Engineer: The target is L-ectoine synthase from an unclassified Marinobacter: MIVKTVDEFRLTDRKIDGPGWESIRMLLAKDQFGFSFHFSTMAPGQTLNLWYKNHLEACFCIKGSGTIRCLDSGVEKAIKPGTLYALDQHDRHQIEVHEEMVALCVFNPALSGNEVHDKDGSYELTTEQP

The starting design is a 79-residue minibinder: QQNKLQEMQARLERRFKKNMAQLEKMMEKAKGQKGQKGQGHEEEGQEVNMSEEYFQAMMAYQYRRYQQDMALLMKMASQ

Modelled complex:
Amino acid sequence: MIVKTVDEFRLTDRKIDGPGWESIRMLLAKDQFGFSFHFSTMAPGQTLNLWYKNHLEACFCIKGSGTIRCLDSGVEKAIKPGTLYALDQHDRHQIEVHEEMVALCVFNPALSGNEVHDKDGSYELTTEQP
Amino acid sequence: QQNKLQEMQARLERRFKKNMAQLEKMMEKAKGQKGQKGQGHEEEGQEVNMSEEYFQAMMAYQYRRYQQDMALLMKMASQ
């Protein structure tokens, strides 16, 4: 049984960040849940282009606001606290952040914890298992 | 323990420096851009100075995050 606050992860190597975002990866592939579970924060004023070719992602917004758009269809939806967005077709999507967003994100398969977005906004699939 | 706190502090400082350097590089590239594709639709109207506002927002976010993480570290060190 694992019981930890997000702050217990925040100063560890489970946090990965960039100039306008951070991802606290509370569960990873090495934890053997079959998925990874992230506490993600995105600064306002940015637009992220993302395409997870090798993972399904589901995110639940708990704070802030933004807009998500499917880049193939042009469909556009608001993100607010209580919004789920799930990329069940490996959808190419854009997220525009209006107010600092906090979201809980699940990836299947799980991330190893060292992945960075490539130029397409994707994480590479790990070929070695824990 | 003292080595664990030193490692946390070093990691925090490395992350801050790395992200600030990345922001500076992005800002320098944006100022040097003059023929980047993705231009050529309606330039009138809503072409606000998003690059300047964007970098100011990212800089503010970086300083706030650094200050919050340092406060957490100092709280842990006092325990």

How does it sit?

Analyst: All structures and binding outcomes here are computed predictions, not measurements. Two binder helices lie across the target's strands and loops. Binder Met8, Leu72 and Leu73 gather around target Leu11, while Tyr61 rests by target Gly20 and Trp21. Binder Arg65 forms salt bridges with target Asp17 and Glu22, and binder Asp69 with target Lys15.

Engineer: Binder Tyr61 also touches target Pro19, Thr41, Ala43 and Glu100. What's the verdict on p.Tyr61Trp?

Analyst: Favourable: predicted binding improves, making this candidate the parent, the base for further swaps. Tryptophan keeps target Gly20, Trp21 and Ala43 and hydrogen-bonds to Glu100. Its broader ring may suit this patch better.

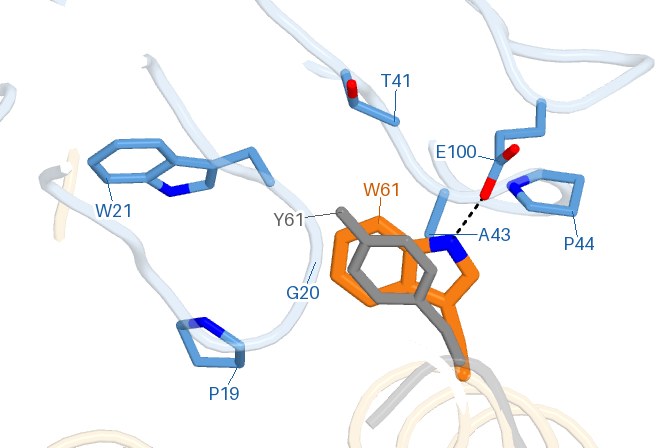
The p.Tyr61Trp swap, old side chain gray and new orange, with target Gly20, Trp21, Ala43 and Glu100 in blue. The close-ups each come from a single predicted structure, whose polar contacts are dashed; only those that persist from model to model count as bonds in the text.

Engineer: Binder Arg15 hydrogen-bonds to the target backbone at Thr12 and Lys15; Leu23 touches target Pro19, and Leu73 target Leu11. Can you tell me whether p.Arg15Gln/p.Leu23Pro/p.Leu73Val improves or worsens binding?

Analyst: Worsens it, as modelled. The binder shifts, with Gln15 bonding to target Asp17's backbone. Proline may distort the first helix and valine may cover target Leu11 less well, but neither effect is isolated.

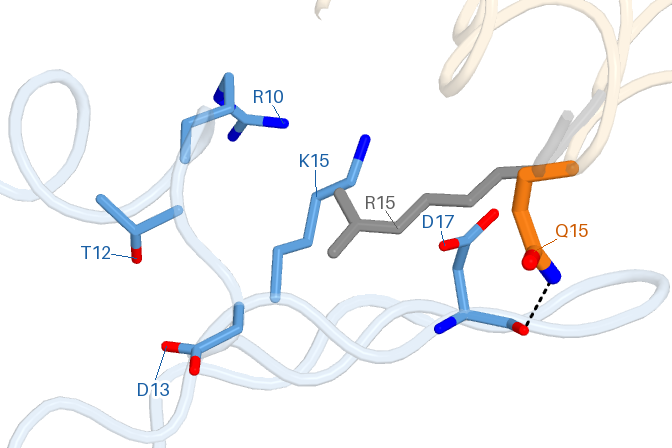
The p.Arg15Gln swap beside target Thr12, Lys15 and Asp17.

Engineer: Binder Gln22 touches target Pro19, Glu44 has no steady partner, and Trp61 bonds to target Glu100. What happens to affinity with p.Gln22Met/p.Glu44Thr/p.Trp61Phe?

Analyst: Predicted affinity holds steady, so the parent stays. Phenylalanine covers much the same patch without the hydrogen bond, suggesting that ring packing matters more.

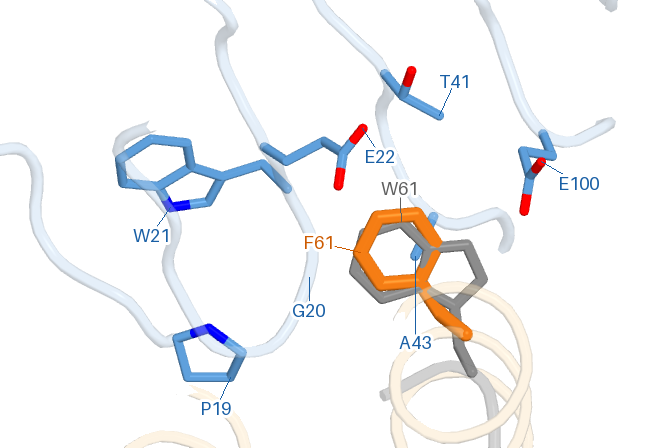
The p.Trp61Phe swap beside target Gly20, Trp21 and Glu100.

Engineer: Binder Met50 and Gln67 make no lasting target contact. Does p.Met50Gln/p.Gln67Glu strengthen or weaken the complex?

Analyst: Strengthens it in the prediction, and both swaps carry forward. Neither new residue engages the target, so the contacts don't explain the gain.

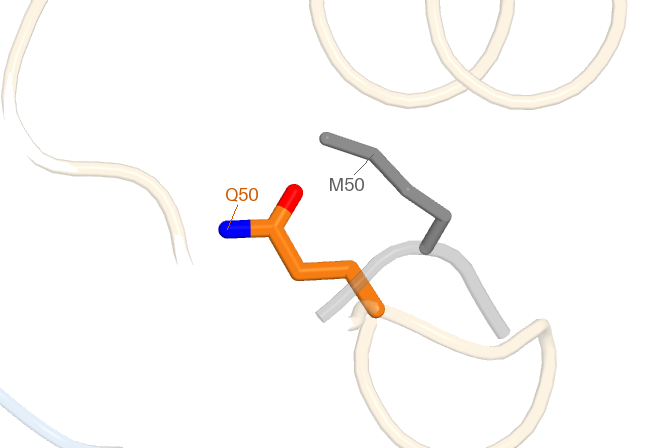
The p.Met50Gln swap, with no target residue close enough to draw.

Engineer: Binder Arg11 bonds to target Leu11's backbone and touches Thr12 and Asp13. Binder Gly45 lacks a partner, and Met76 grazes target Leu11. Following p.Arg11Tyr/p.Gly45Glu/p.Met76Tyr, how does the candidate compare with the parent?

Analyst: It's predicted to bind worse. Tyr11 only brushes target Lys15, and binder Arg15 trades its backbone bonds for target Asp17. Losing hold of the target loop is a plausible cause.

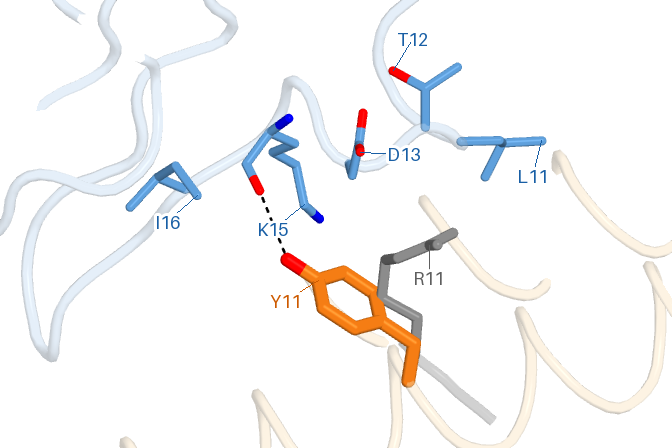
The p.Arg11Tyr swap beside target Leu11, Thr12, Asp13 and Lys15.

Engineer: Binder Gln22 touches target Pro19, Tyr54 lies against target Gly45 and Gln46, and binder Gln68 is unpartnered. What's the verdict on p.Gln22Val/p.Tyr54Leu/p.Gln68Ala?

Analyst: Neutral. Predicted binding is about the same. Valine and leucine keep those contacts, so position 54 apparently needn't be aromatic.

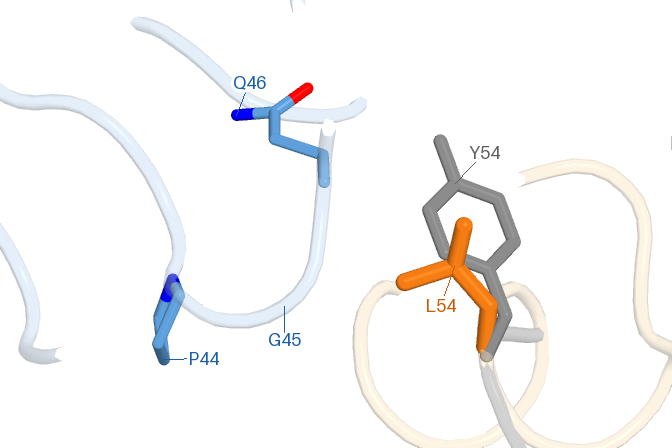
The p.Tyr54Leu swap beside target Pro44, Gly45 and Gln46.

Engineer: Binder Val48 has no steady contact; Asp69 pairs with target Lys15 and touches Arg10 and Leu11. Can you tell me whether p.Val48Ala/p.Asp69Glu improves or worsens binding?

Analyst: Neither; the prediction looks neutral. Glu69 keeps the salt bridge but approaches target Asp17 and Glu22, whose like charges may offset any gain.

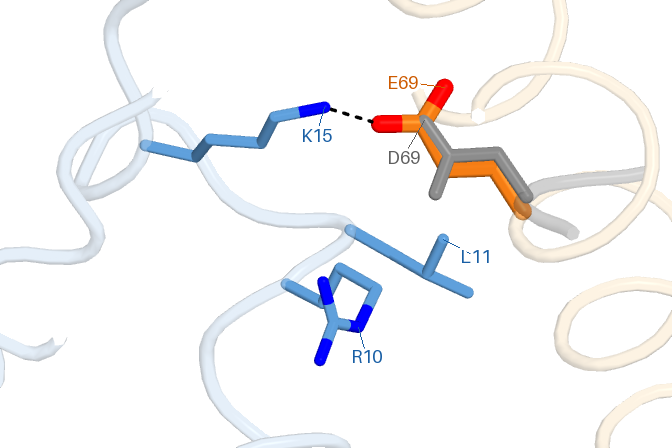
The p.Asp69Glu swap beside target Arg10, Leu11 and Lys15.

Engineer: Binder Gln46 is unpartnered, Trp61 covers target Gly20, Trp21 and Ala43, and binder Leu72 meets target Asp7, Arg10 and Leu11. What happens to affinity with p.Gln46Ala/p.Trp61Ala/p.Leu72Glu?

Analyst: Predicted affinity falls sharply, and the binder moves. Ala61 hardly reaches the target, while Glu72 loses target Arg10. Stripping hydrophobic packing from both sites probably hurts, though their shares can't be separated.

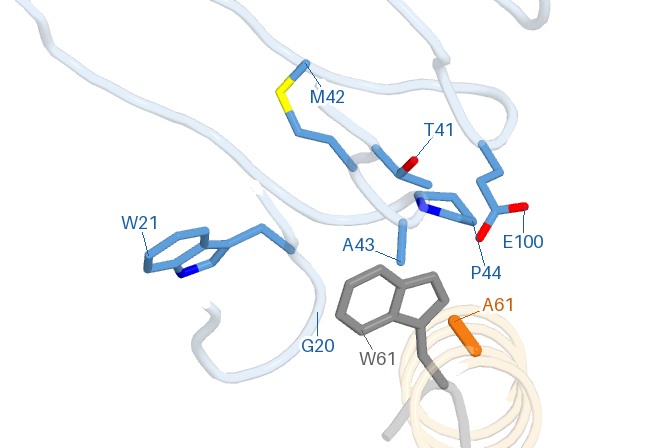
The p.Trp61Ala swap beside target Trp21, Ala43 and Glu100.

Engineer: Binder Asn19 hydrogen-bonds to target Asp17 and touches Gly18 and Pro19; binder Lys17 and Gln46 lack steady contacts. Does p.Lys17His/p.Asn19Val/p.Gln46Glu strengthen or weaken the complex?

Analyst: Strengthens it, as computed, giving a new parent. Val19 rests against the same stretch, and binder Arg15 gains a salt bridge to target Asp17. Valine may free that aspartate for the arginine, but no single swap can take the credit.

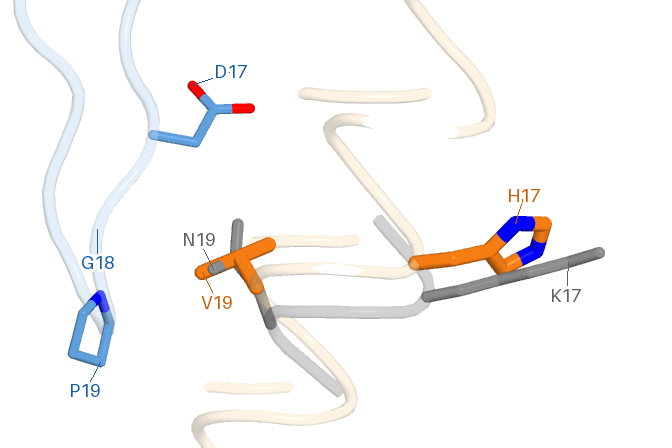
The p.Lys17His/p.Asn19Val swaps with target Asp17, Gly18 and Pro19.

Engineer: Binder Lys25 has no lasting target contact. Following p.Lys25Glu, how does binding compare?

Analyst: It's predicted to be comparable. Glutamate finds no partner either, which probably explains why the charge reversal is tolerated.

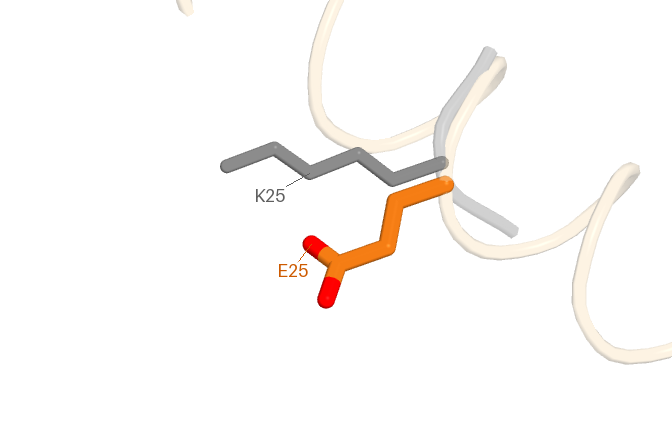
The p.Lys25Glu swap, with no target residue close enough to draw.

Engineer: Binder Arg15 now pairs with target Asp17 and bonds to the target backbone at Arg10, Thr12 and Lys15; binder Tyr63 is unpartnered. What's the verdict on p.Arg15Ser/p.Tyr63Arg?

Analyst: Neutral, with little change in expected binding. Ser15 hydrogen-bonds to target Asp17, which may be enough to replace the arginine's network.

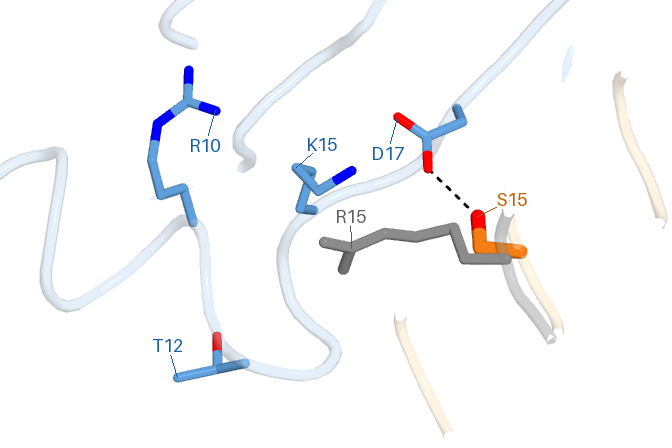
The p.Arg15Ser swap beside target Arg10, Thr12, Lys15 and Asp17.

Engineer: Binder Leu12 and Leu73 both touch target Leu11. Can you tell me whether p.Leu12Ile/p.Leu73Glu improves or worsens binding?

Analyst: Worsens it in the model, and the binder shifts. Ile12 keeps contact, but Glu73 nearly loses it. A carboxylate is probably a poor neighbour for the target's leucine.

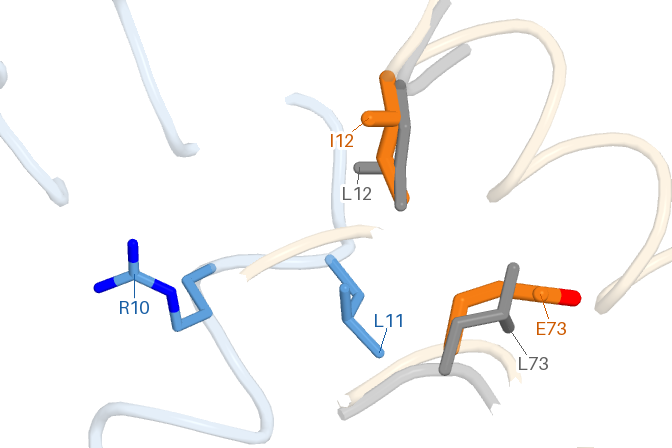
The p.Leu12Ile/p.Leu73Glu swaps beside target Arg10 and Leu11.

Engineer: In this parent, Arg65 pairs with target Glu22, touches Thr41 and sits near Arg10. What happens to affinity with p.Arg65Lys?

Analyst: Computed affinity holds steady. Lysine pairs with target Glu100 instead, suggesting that either acid can serve a positive charge here.

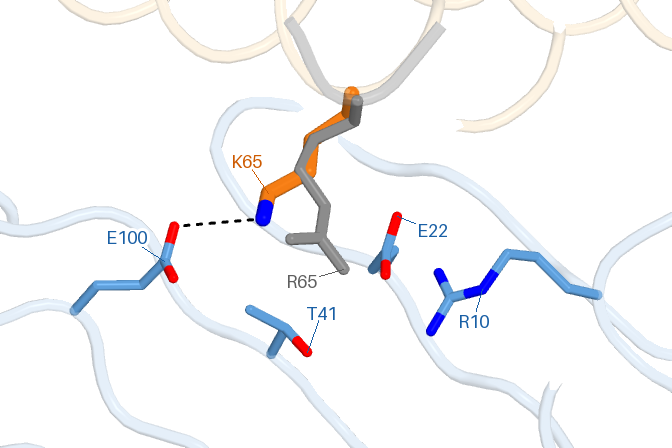
The p.Arg65Lys swap beside target Glu22, Thr41 and Glu100.

Engineer: Binder Leu72 lies against target Asp7, Arg10 and Leu11. Does p.Leu72Asn strengthen or weaken the complex?

Analyst: Weakens it, by prediction. Asparagine keeps target Asp7 and Leu11 but loses Arg10, and probably offers too little nonpolar surface.

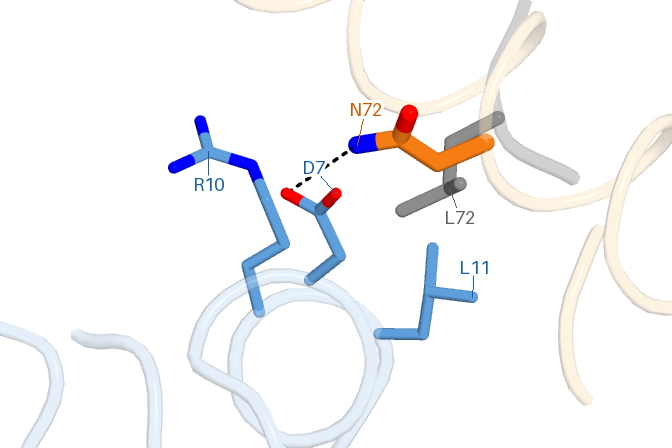
The p.Leu72Asn swap beside target Asp7, Arg10 and Leu11.

Engineer: Binder Arg65 still pairs with target Glu22. Following p.Arg65Phe, how does the candidate compare?

Analyst: It's predicted to bind far worse. The ring touches target Glu22 and Thr41 but forms no salt bridge. Since lysine is tolerated, the missing charge is the likely cause.

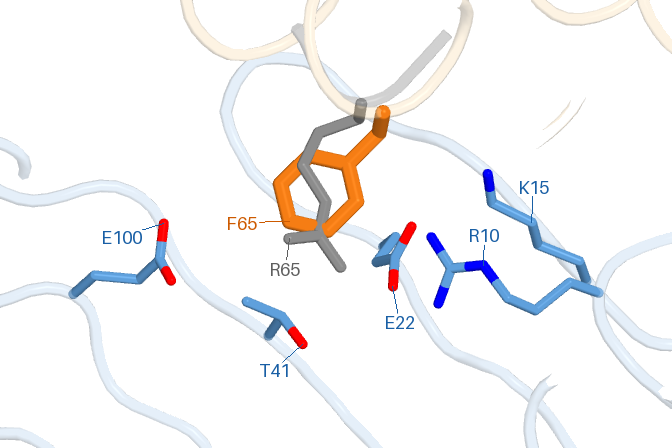
The p.Arg65Phe swap beside target Glu22, Thr41 and Glu100.

Engineer: Binder Tyr54 now rests on target Gln46. What's the verdict on p.Tyr54Ile?

Analyst: Unfavourable, with weaker predicted binding. Isoleucine only grazes target Gly45, and binder Met58 loses target Ala43. Leucine is tolerated in an earlier candidate, so shape may be the problem.

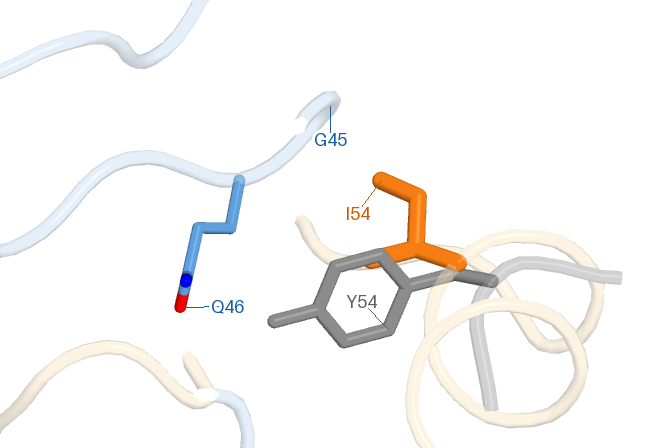
The p.Tyr54Ile swap beside target Gly45 and Gln46.

Engineer: Binder Arg15, Tyr54 and Leu73 engage target Asp17, Gln46 and Leu11, respectively. Can you tell me whether p.Arg15Ser/p.Tyr54Phe/p.Leu73Asn improves or worsens binding?

Analyst: Worsens it, as modelled. Ser15 and Phe54 keep those partners, but Asn73 scarcely reaches target Leu11, and binder Arg11 and Leu12 let go of it. With serine tolerated earlier, position 73 is the likeliest cause.

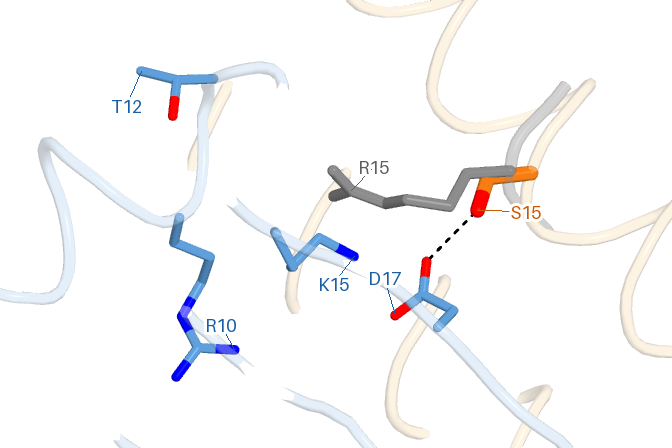
The p.Arg15Ser swap with target Arg10, Thr12, Lys15 and Asp17.

Engineer: Which design comes out best overall?

Analyst: The one carrying p.Lys17His/p.Asn19Val/p.Gln46Glu/p.Met50Gln/p.Tyr61Trp/p.Gln67Glu. It's predicted to bind far better than the start, with a confidently modelled interface: QQNKLQEMQARLERRFHKVMAQLEKMMEKAKGQKGQKGQGHEEEGEEVNQSEEYFQAMMAWQYRRYEQDMALLMKMASQ

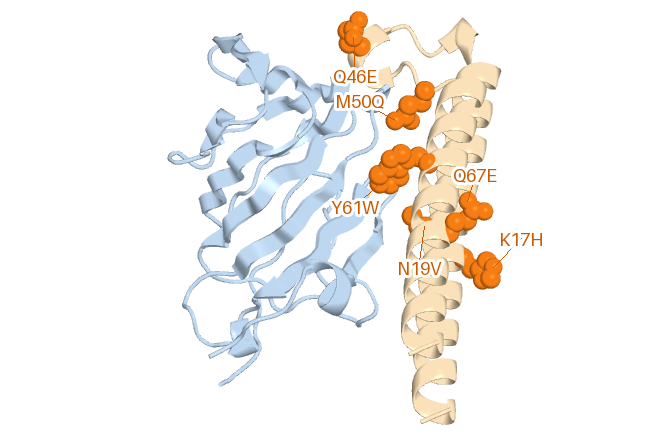
The final complex, target pale blue and binder pale orange, with changed side chains as orange spheres.

Engineer: So what does this target want from a binder?

Analyst: The predictions favour tryptophan at binder position 61, over target Gly20 and Trp21, with phenylalanine apparently tolerated. They favour a positive charge at 65 for target Glu22 or Glu100, and leucines at 72 and 73 around target Leu11, though 73 never changes alone.

With less certainty, they favour arginine at binder position 11 for the target's loop backbone, valine at 19, and tyrosine or leucine at 54. Either acid at 69 pairs with target Lys15, and position 15 accepts serine despite arginine's extensive contacts.

They argue against losing the ring at 61 or the charge at 65, placing isoleucine at 54 or polar residues at 72 and 73, and probably putting proline in the first helix.